A nanobody against a WXG repeat protein

The target is a WXG repeat protein from Pseudonocardiaceae, or possibly one domain of it. Its site is mostly helical and mixes acidic side chains with aromatic and aliphatic ones.

Target sequence: MDLTGNSGVDDTPAELAARAEEAARALYLRTSSTVDADSLASAGEMHEVLGSLKLVVESITRCLPELGIWLEERLWTGTLGGSTPAAAGYDELTESIFEVTSALSRAHRMSSALGRELQVAQAASVDLAKQ

Starting nanobody: DVQLVESGGGLVQPGGSLRLSCVASGFKFGRHFVGWVRQAPGKGLEWVSDILFLGRTRYADSVKGRFAISRDNAKNTLYLQMNRLKPEDTAVYYCARHSGGGGGGRTSGYKIAGQGTQVTVSS

A model of the two together, with the target as the first chain:
């Protein structure tokens, strides 16, 4: 029996986030100097990794506002629990959602800045990759 | 007590502009969805516009492109800039706080607390 389980071309957002975490953790392990002194094969590979990390951060940066919008819409419509009414009262939900959306807004600004710095690092590495 | 005090209405010719203000007190203004509803003569309340936590703004189709909502959380004040006014915009305008009850219907859980401000658009 094939146990690959490749049935979902439409993974859920939670499943996608979990796979991103796993890949990021694997990257940390593969680049750890305490594991392998030659973790990166070349300056060309460094340039490529920086480029991919920049793209990852850009995608995260685009996600964060959408999570906030989803929360605002669900508070506005009263559908936060889907078809099940929320247990908390409206004022309690409003306070919680305000705190989450405020943190997501700050995270969005920080993620944007991180993306810009990764672009700087990648651009600065371009001459190394030509060697 | 929740208080919402509207001002800035008046008589204006078609094509004119007005800026409404609403000063809020008695609740954490920046932590609620707030907006404008209006009541034309002989009609029920109709949702006009709101502004959400992150500054996202929404508008009824009848006013989109002509009205602009904004808020100043430091002054606990909500604004509605109304441009290119039409006779059908004639109404009492109320600011309102969202109190729950879902997003259906034209007032979608927005509750008024003030006396409103009259906007009359006529030649």
């Amino acid at each position: 029996m094939d146990l690959t389980g490749n049935s979902g071309v439409d993974d859920t957002p939670a499943e996608l986030a979990a796979r991103a975490e796993e890949a990021a953790r694997a990257l940390y392990l593969r680049t750890s100097s305490t594991v392998d002194a030659d973790s990166l094969a070349s300056a060309g590979e460094m340039h490529e990794v920086l480029g991919s990390l920049k793209l990852v951060v850009e995608s995260i940066t685009r996600c964060l506002p959408e999570l906030g919008i989803w929360l605002e819409e669900r508070l506005w419509t009263g559908t936060l629990g889907g078809s099940t009414p929320a247990a908390a009262g409206y004022d309690e939900l409003t306070e919680s959602i305000f705190e989450v959306t405020s943190a997501l807004s700050r995270a969005h600004r920080m993620s944007s800045a991180l993306g810009r710095e990764l672009q700087v690092a990648q651009a600065a590495s371009v001459d190394l990759a030509k060697q | 007590d929740v208080q919402l005090v509207e001002s800035g209405g008046g008589l204006v010719q078609p094509g004119g502009s007005l800026r409404l203000s609403c000063v809020a007190s008695g609740f954490k203004f920046g932590r609620h969805f707030v907006g404008w509803v209006r009541q034309a003569p002989g009609k029920g309340l109709e949702w006009v516009s709101d502004i959400l936590f992150l500054g996202r703004t929404r508008y009824a189709d009848s006013v989109k492109g002509r009205f602009a909502i904004s808020r100043d959380n430091a002054k606990n004040t909500l604004y509605l800039q109304m441009n290119r006014l039409k006779p059908e915009d004639t109404a009492v305008y109320y600011c309102a706080r969202h109190s729950g009850g879902g997003g259906g219907g034209r007032t979608s859980g927005y509750k008024i607390a003030g006396q409103g401000t009259q906007v009359t658009v006529s030649s």

Numbering runs sequentially along each chain, not by an antibody scheme, and every mutation is in the nanobody. All structures and outcomes are computed, and none has been confirmed by experiment.

The first mutant, Lys28→Asn, His98→Leu and Ser99→Tyr, is predicted to destabilize the complex greatly. In the start, His98 lies against target Trp76 and Tyr90 and hydrogen-bonds to both. A leucine side chain cannot make such bonds, a plausible cause, although the mutant has no reliable model to inspect.

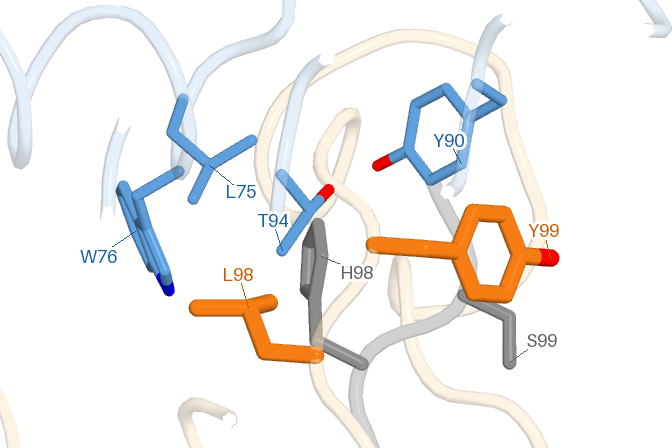
His98→Leu and Ser99→Tyr, with old side chains gray, new ones orange, and target Leu75, Trp76, Tyr90 and Thr94 blue. Only one of the repeated predictions is pictured each time, with dashes for its possible hydrogen bonds; the text goes by what most predictions agree on, which may be fewer bonds.

Leu54→Ile with Gly100→Ala and Gly103→Phe scores below the start. Leu54 rests on target Thr101 and bonds through its backbone to target Glu72, while the glycines only graze the site. The new placement is uncertain; larger side chains may restrict the glycine-rich loop.

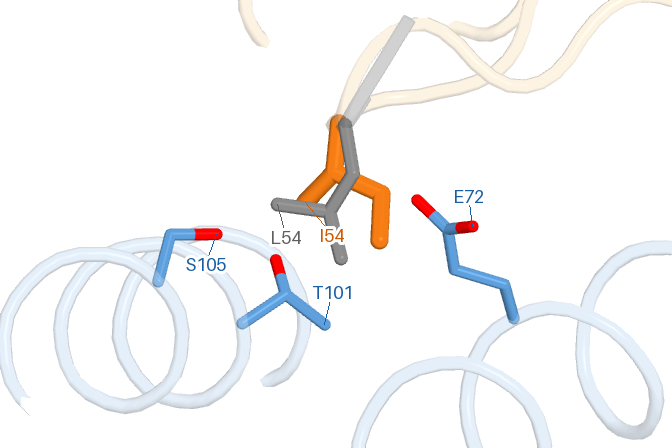
Leu54→Ile near target Glu72, Thr101 and Ser105.

Arg31→Asn, Arg56→Met, Ser99→Met and Gly100→Val together are computed to be very unfavorable. Arg31 forms salt bridges with target Glu95 and Glu99, and Arg56 with target Glu72 and Glu73. No dependable structure emerges, but neutral replacements necessarily give up this charge pairing.

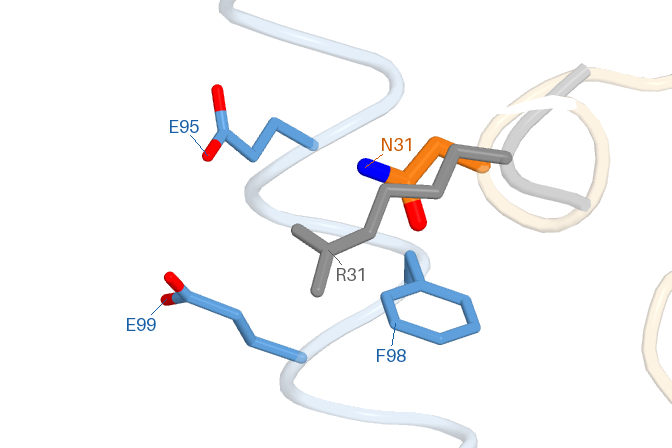
Arg31→Asn near target Glu95, Phe98 and Glu99.

Gly103→Asp scores about level with the start and is not kept. The glycine skims target Trp76 and Thr77, and the aspartate finds no lasting partner.

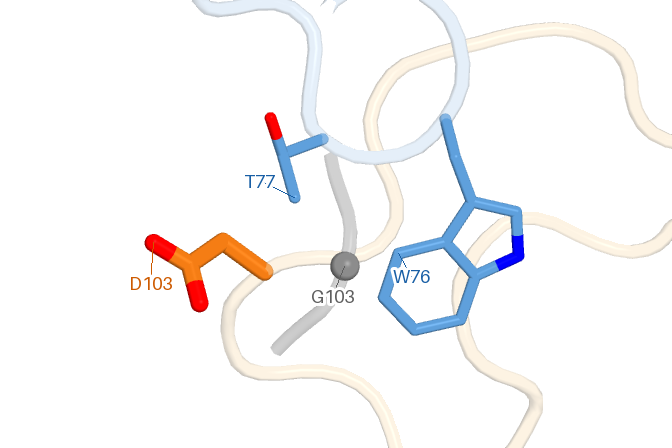
Gly103→Asp near target Trp76 and Thr77.

Gly30→Glu is predicted to stabilize the complex. Glycine hardly reaches target Phe98, whereas glutamate packs against it, probably using the methylene groups that precede its charged tip. This mutant becomes the working design, on which the next mutations are made.

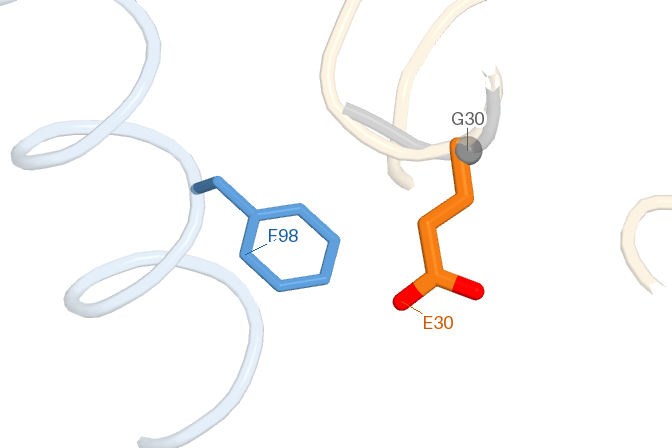
Gly30→Glu beside target Phe98.

Lys28→Ser, Glu30→Ser, Arg58→Ile and Gly100→Ala leave the prediction about unchanged and are not kept. Salt bridges from Lys28 to target Glu95 and from Arg58 to target Glu73 disappear, as do hydrogen bonds from binder His98. Ile58 still covers target Trp76, however, and Ala100 reaches target Ala87, so new packing may offset the losses.

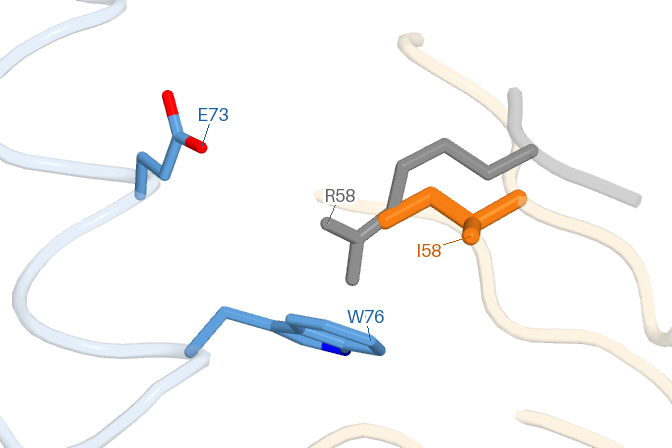
Arg58→Ile near target Glu73 and Trp76.

The mutant with Glu30→Ile, Leu52→Asn and His98→Asp scores far below the working design. The old residues lie against target Phe98, Glu72 and the Trp76/Tyr90 pair, respectively. Their replacements cannot be placed reliably, but a short, charged aspartate seems ill suited to histidine's aromatic surroundings.

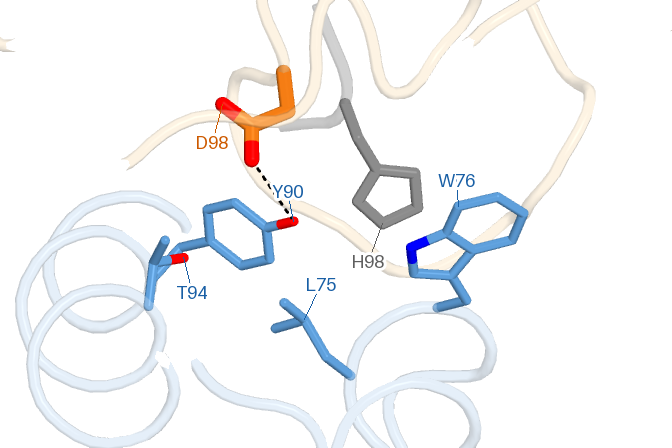
His98→Asp near target Leu75, Trp76, Tyr90 and Thr94.

Phe33→Ile alone is computed to be unfavorable. Isoleucine keeps the contacts with target Leu75 and Trp76 but no longer reaches Glu72. The smaller side chain apparently fills this space less well, despite some new contacts elsewhere.

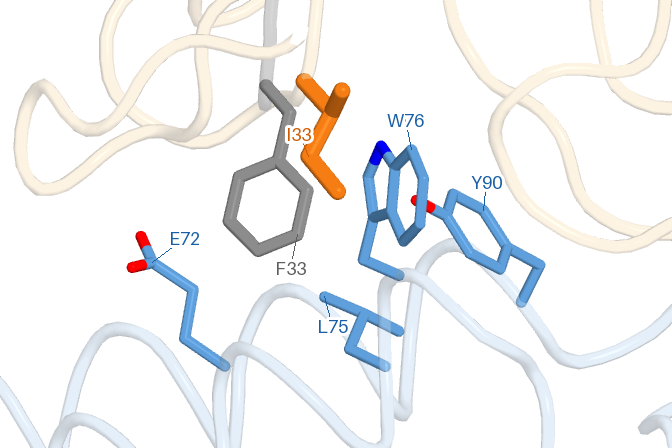
Phe33→Ile near target Glu72, Leu75, Trp76 and Tyr90.

Phe53→Leu, His98→Trp and Gly102→Ile are predicted to destabilize the complex severely. Phe53 spans target Glu72, Leu75, Ile97 and Phe98. Leucine may cover less of that patch, and tryptophan may be too bulky for histidine's place, but there is no trustworthy structure to test either idea.

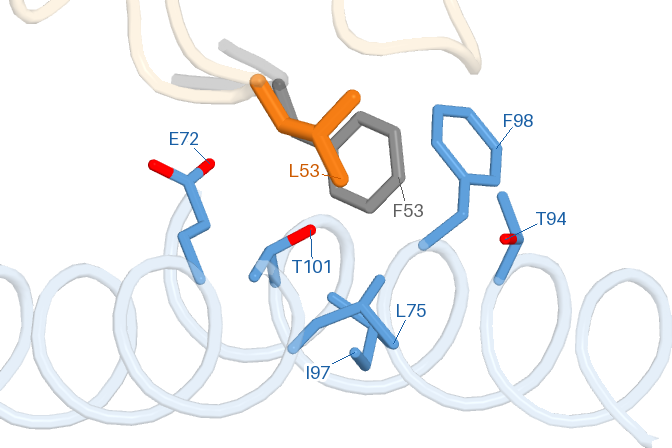
Phe53→Leu near target Glu72, Leu75, Ile97 and Phe98.

Phe33→Ile combined with Leu52→Phe and Arg58→Lys scores above the working design. Ile33 again misses target Glu72, but Phe52 contacts both Glu72 and Trp76, where leucine reached only the glutamate. Lys58 preserves the salt bridge to target Glu73, and binder Trp47 joins the packing around Trp76, although Glu30 loosens from target Phe98. Since Ile33 is unfavorable alone, its partners appear to compensate, perhaps by supplying a ring from a neighboring position. All three mutations are carried forward.

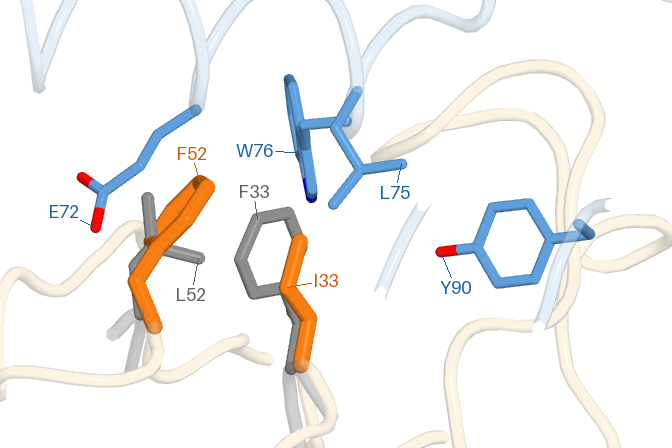
Phe33→Ile and Leu52→Phe near target Glu72, Leu75, Trp76 and Tyr90.

Ile33→Phe, Phe52→Leu, Lys58→Leu and Tyr110→Phe are computed to be unfavorable as a set. Positions 33, 52 and 58 all still touch target Trp76, but Leu58 cannot pair with target Glu73, and binder Arg56 loses its salt bridge to target Glu72. Weaker charge pairing may contribute, though the earlier mutant carrying Ile58 tolerates a similar loss.

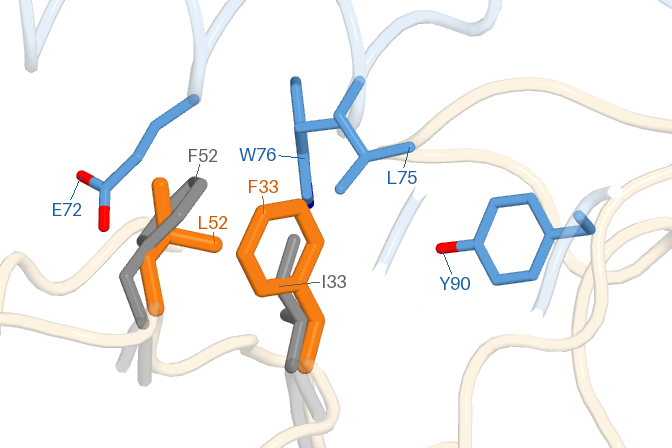
Ile33→Phe and Phe52→Leu near target Glu72, Leu75, Trp76 and Tyr90.

With Asp50→Ile, Phe52→Ile, Ser99→Asn and Gly101→Ile, the nanobody scores far below the working design. Ile50 lies against target Trp76 but lacks aspartate's hydrogen bond to it, and Ile52 retains only target Glu72. A new contact between Ile101 and target Ala87 seems poor compensation for the looser hold on the tryptophan.

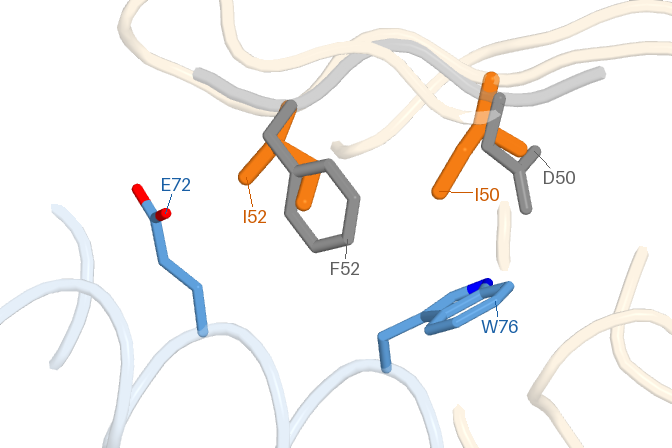
Phe52→Ile and Asp50→Ile near target Glu72 and Trp76.

Thr107→Val is computed to be roughly neutral and is set aside. Neither of these similarly shaped side chains engages the target consistently.

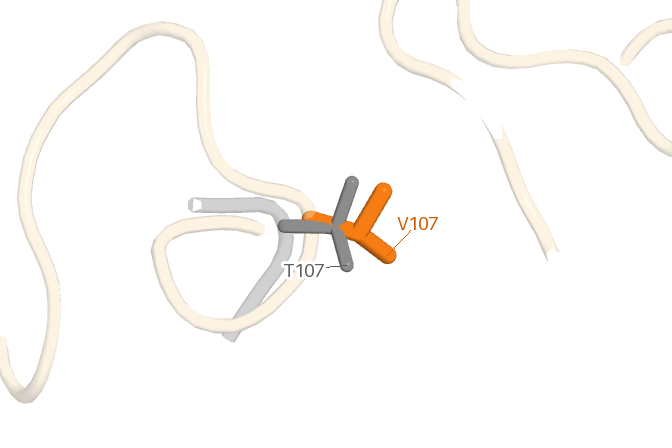
Thr107→Val, with no target residue close enough to draw.

Glu30→Arg, His32→Gln, Arg56→Glu and Lys58→Met are predicted to destabilize the complex strongly. Arg56 and Lys58 supply the positive charge facing target Glu72 and Glu73. The mutant's geometry is uncertain, but reversing one charge and removing the other would be expected to turn attraction into repulsion.

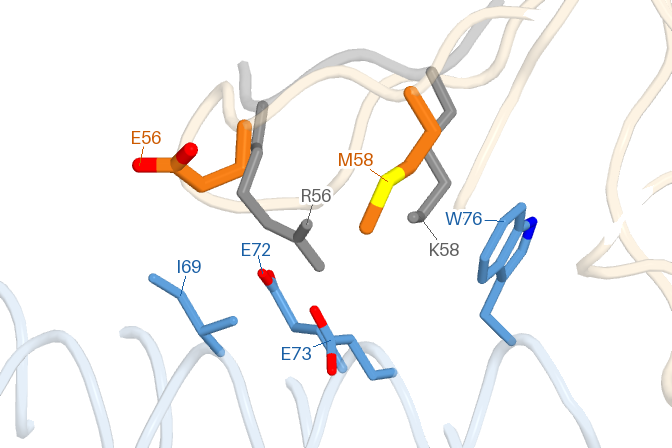
Arg56→Glu and Lys58→Met near target Ile69, Glu72, Glu73 and Trp76.

Gly109→Ala makes little computed difference, so the working design stands. The position has no persistent target contact with or without the methyl group.

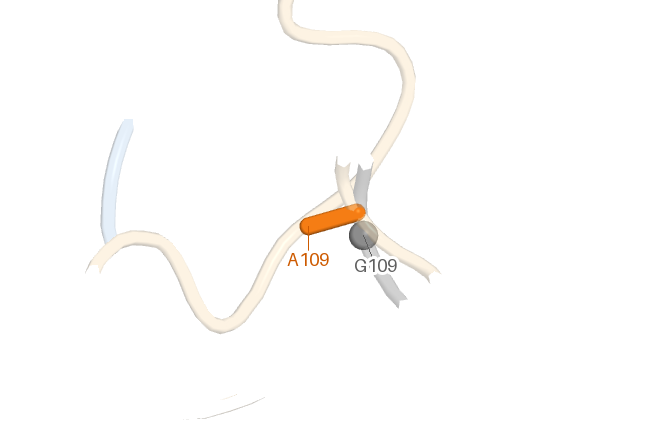
Gly109→Ala, with no target residue close enough to draw.

Phe29→Leu, Arg106→Thr, Thr107→Val and Gly109→Ala together are computed to be favorable. None holds a target contact before or after, so direct contacts do not explain the gain. Elsewhere, binder Phe53 gains a backbone hydrogen bond to target Glu72 and packing with Thr101, and binder Leu54 meets target Ser105, while binder His98 lets go of target Tyr90. The loops may be settling differently. Val107 and Ala109 are each neutral alone, which points to the other mutations or to the combination. All four enter the working design.

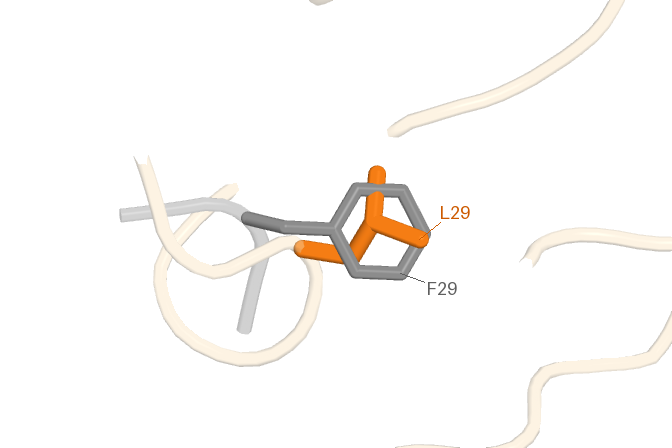
Phe29→Leu, with no target residue close enough to draw.

Phe53→Ser, Gly100→His, Gly103→Ser and Gly105→Leu give a mutant that scores far below the working design. Phe53 covers target Glu72, Leu75, Thr94, Ile97, Phe98 and Thr101, whereas serine merely brushes Glu72 and Phe98. The backbone hydrogen bonds from binder positions 103 and 104 to target Trp76 also vanish, so both lost packing and a disturbed loop may matter.

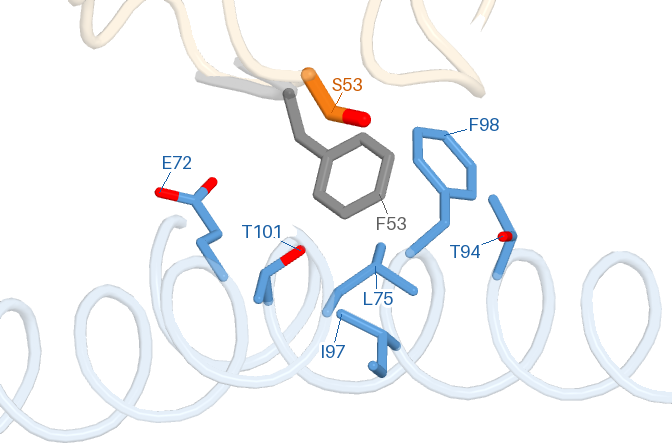
Phe53→Ser near target Glu72, Leu75, Thr94, Ile97, Phe98 and Thr101.

Phe53→Asn by itself is predicted to destabilize the complex. Asparagine stays against target Phe98 and hydrogen-bonds to target Thr101, but abandons the rest of the patch. This single mutation suggests that a new polar bond cannot replace the ring's broad nonpolar contact.

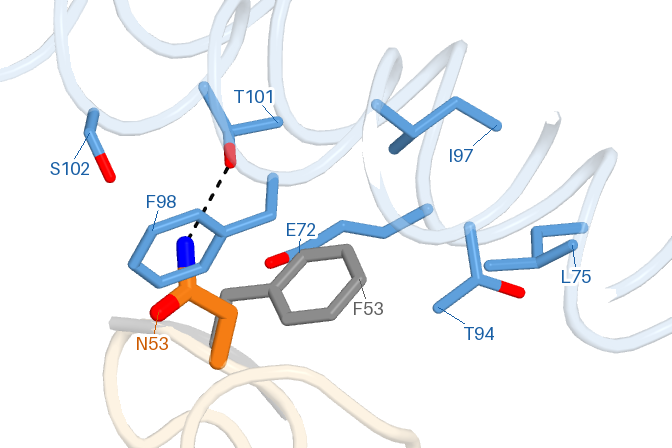
Phe53→Asn near target Leu75, Ile97, Phe98 and Thr101.

The best design overall carries Phe29→Leu, Gly30→Glu, Phe33→Ile, Leu52→Phe, Arg58→Lys, Arg106→Thr, Thr107→Val and Gly109→Ala. It scores far above the start, and its interface is predicted with confidence.

Final nanobody: DVQLVESGGGLVQPGGSLRLSCVASGFKLERHIVGWVRQAPGKGLEWVSDIFFLGRTKYADSVKGRFAISRDNAKNTLYLQMNRLKPEDTAVYYCARHSGGGGGGTVSAYKIAGQGTQVTVSS

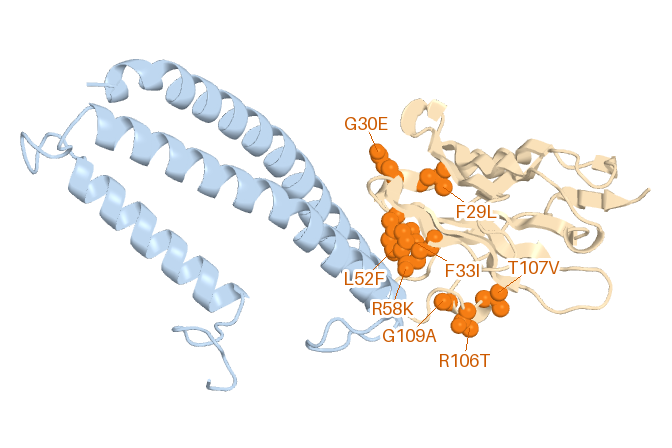
The final complex, with the target pale blue, the nanobody pale orange and side chains that differ from the start as orange spheres.

The predictions favor a binder that surrounds target Trp76 with both packing and hydrogen bonds. Binder Ile33, Trp47, Phe52, Lys58 and His98 supply the packing, while Asp50, His98, Tyr110 and the backbones of Gly103 and Gly104 supply the bonds. Positions 33 and 52 are best considered together, since every working design has an aromatic ring at one of them.

They also favor phenylalanine at binder position 53, spread over target Leu75, Ile97 and Phe98, and positive side chains opposite the target's glutamates: Arg31 for Glu95, Arg56 for Glu72 and Glu73, and Lys58 for Glu73, though this last charge can be offset. They argue against a small polar residue at 53. On the less direct evidence of combined mutations, they also discourage replacing Asp50 or His98, removing the arginines at 31 and 56, and crowding the glycine-rich loop with bulky side chains.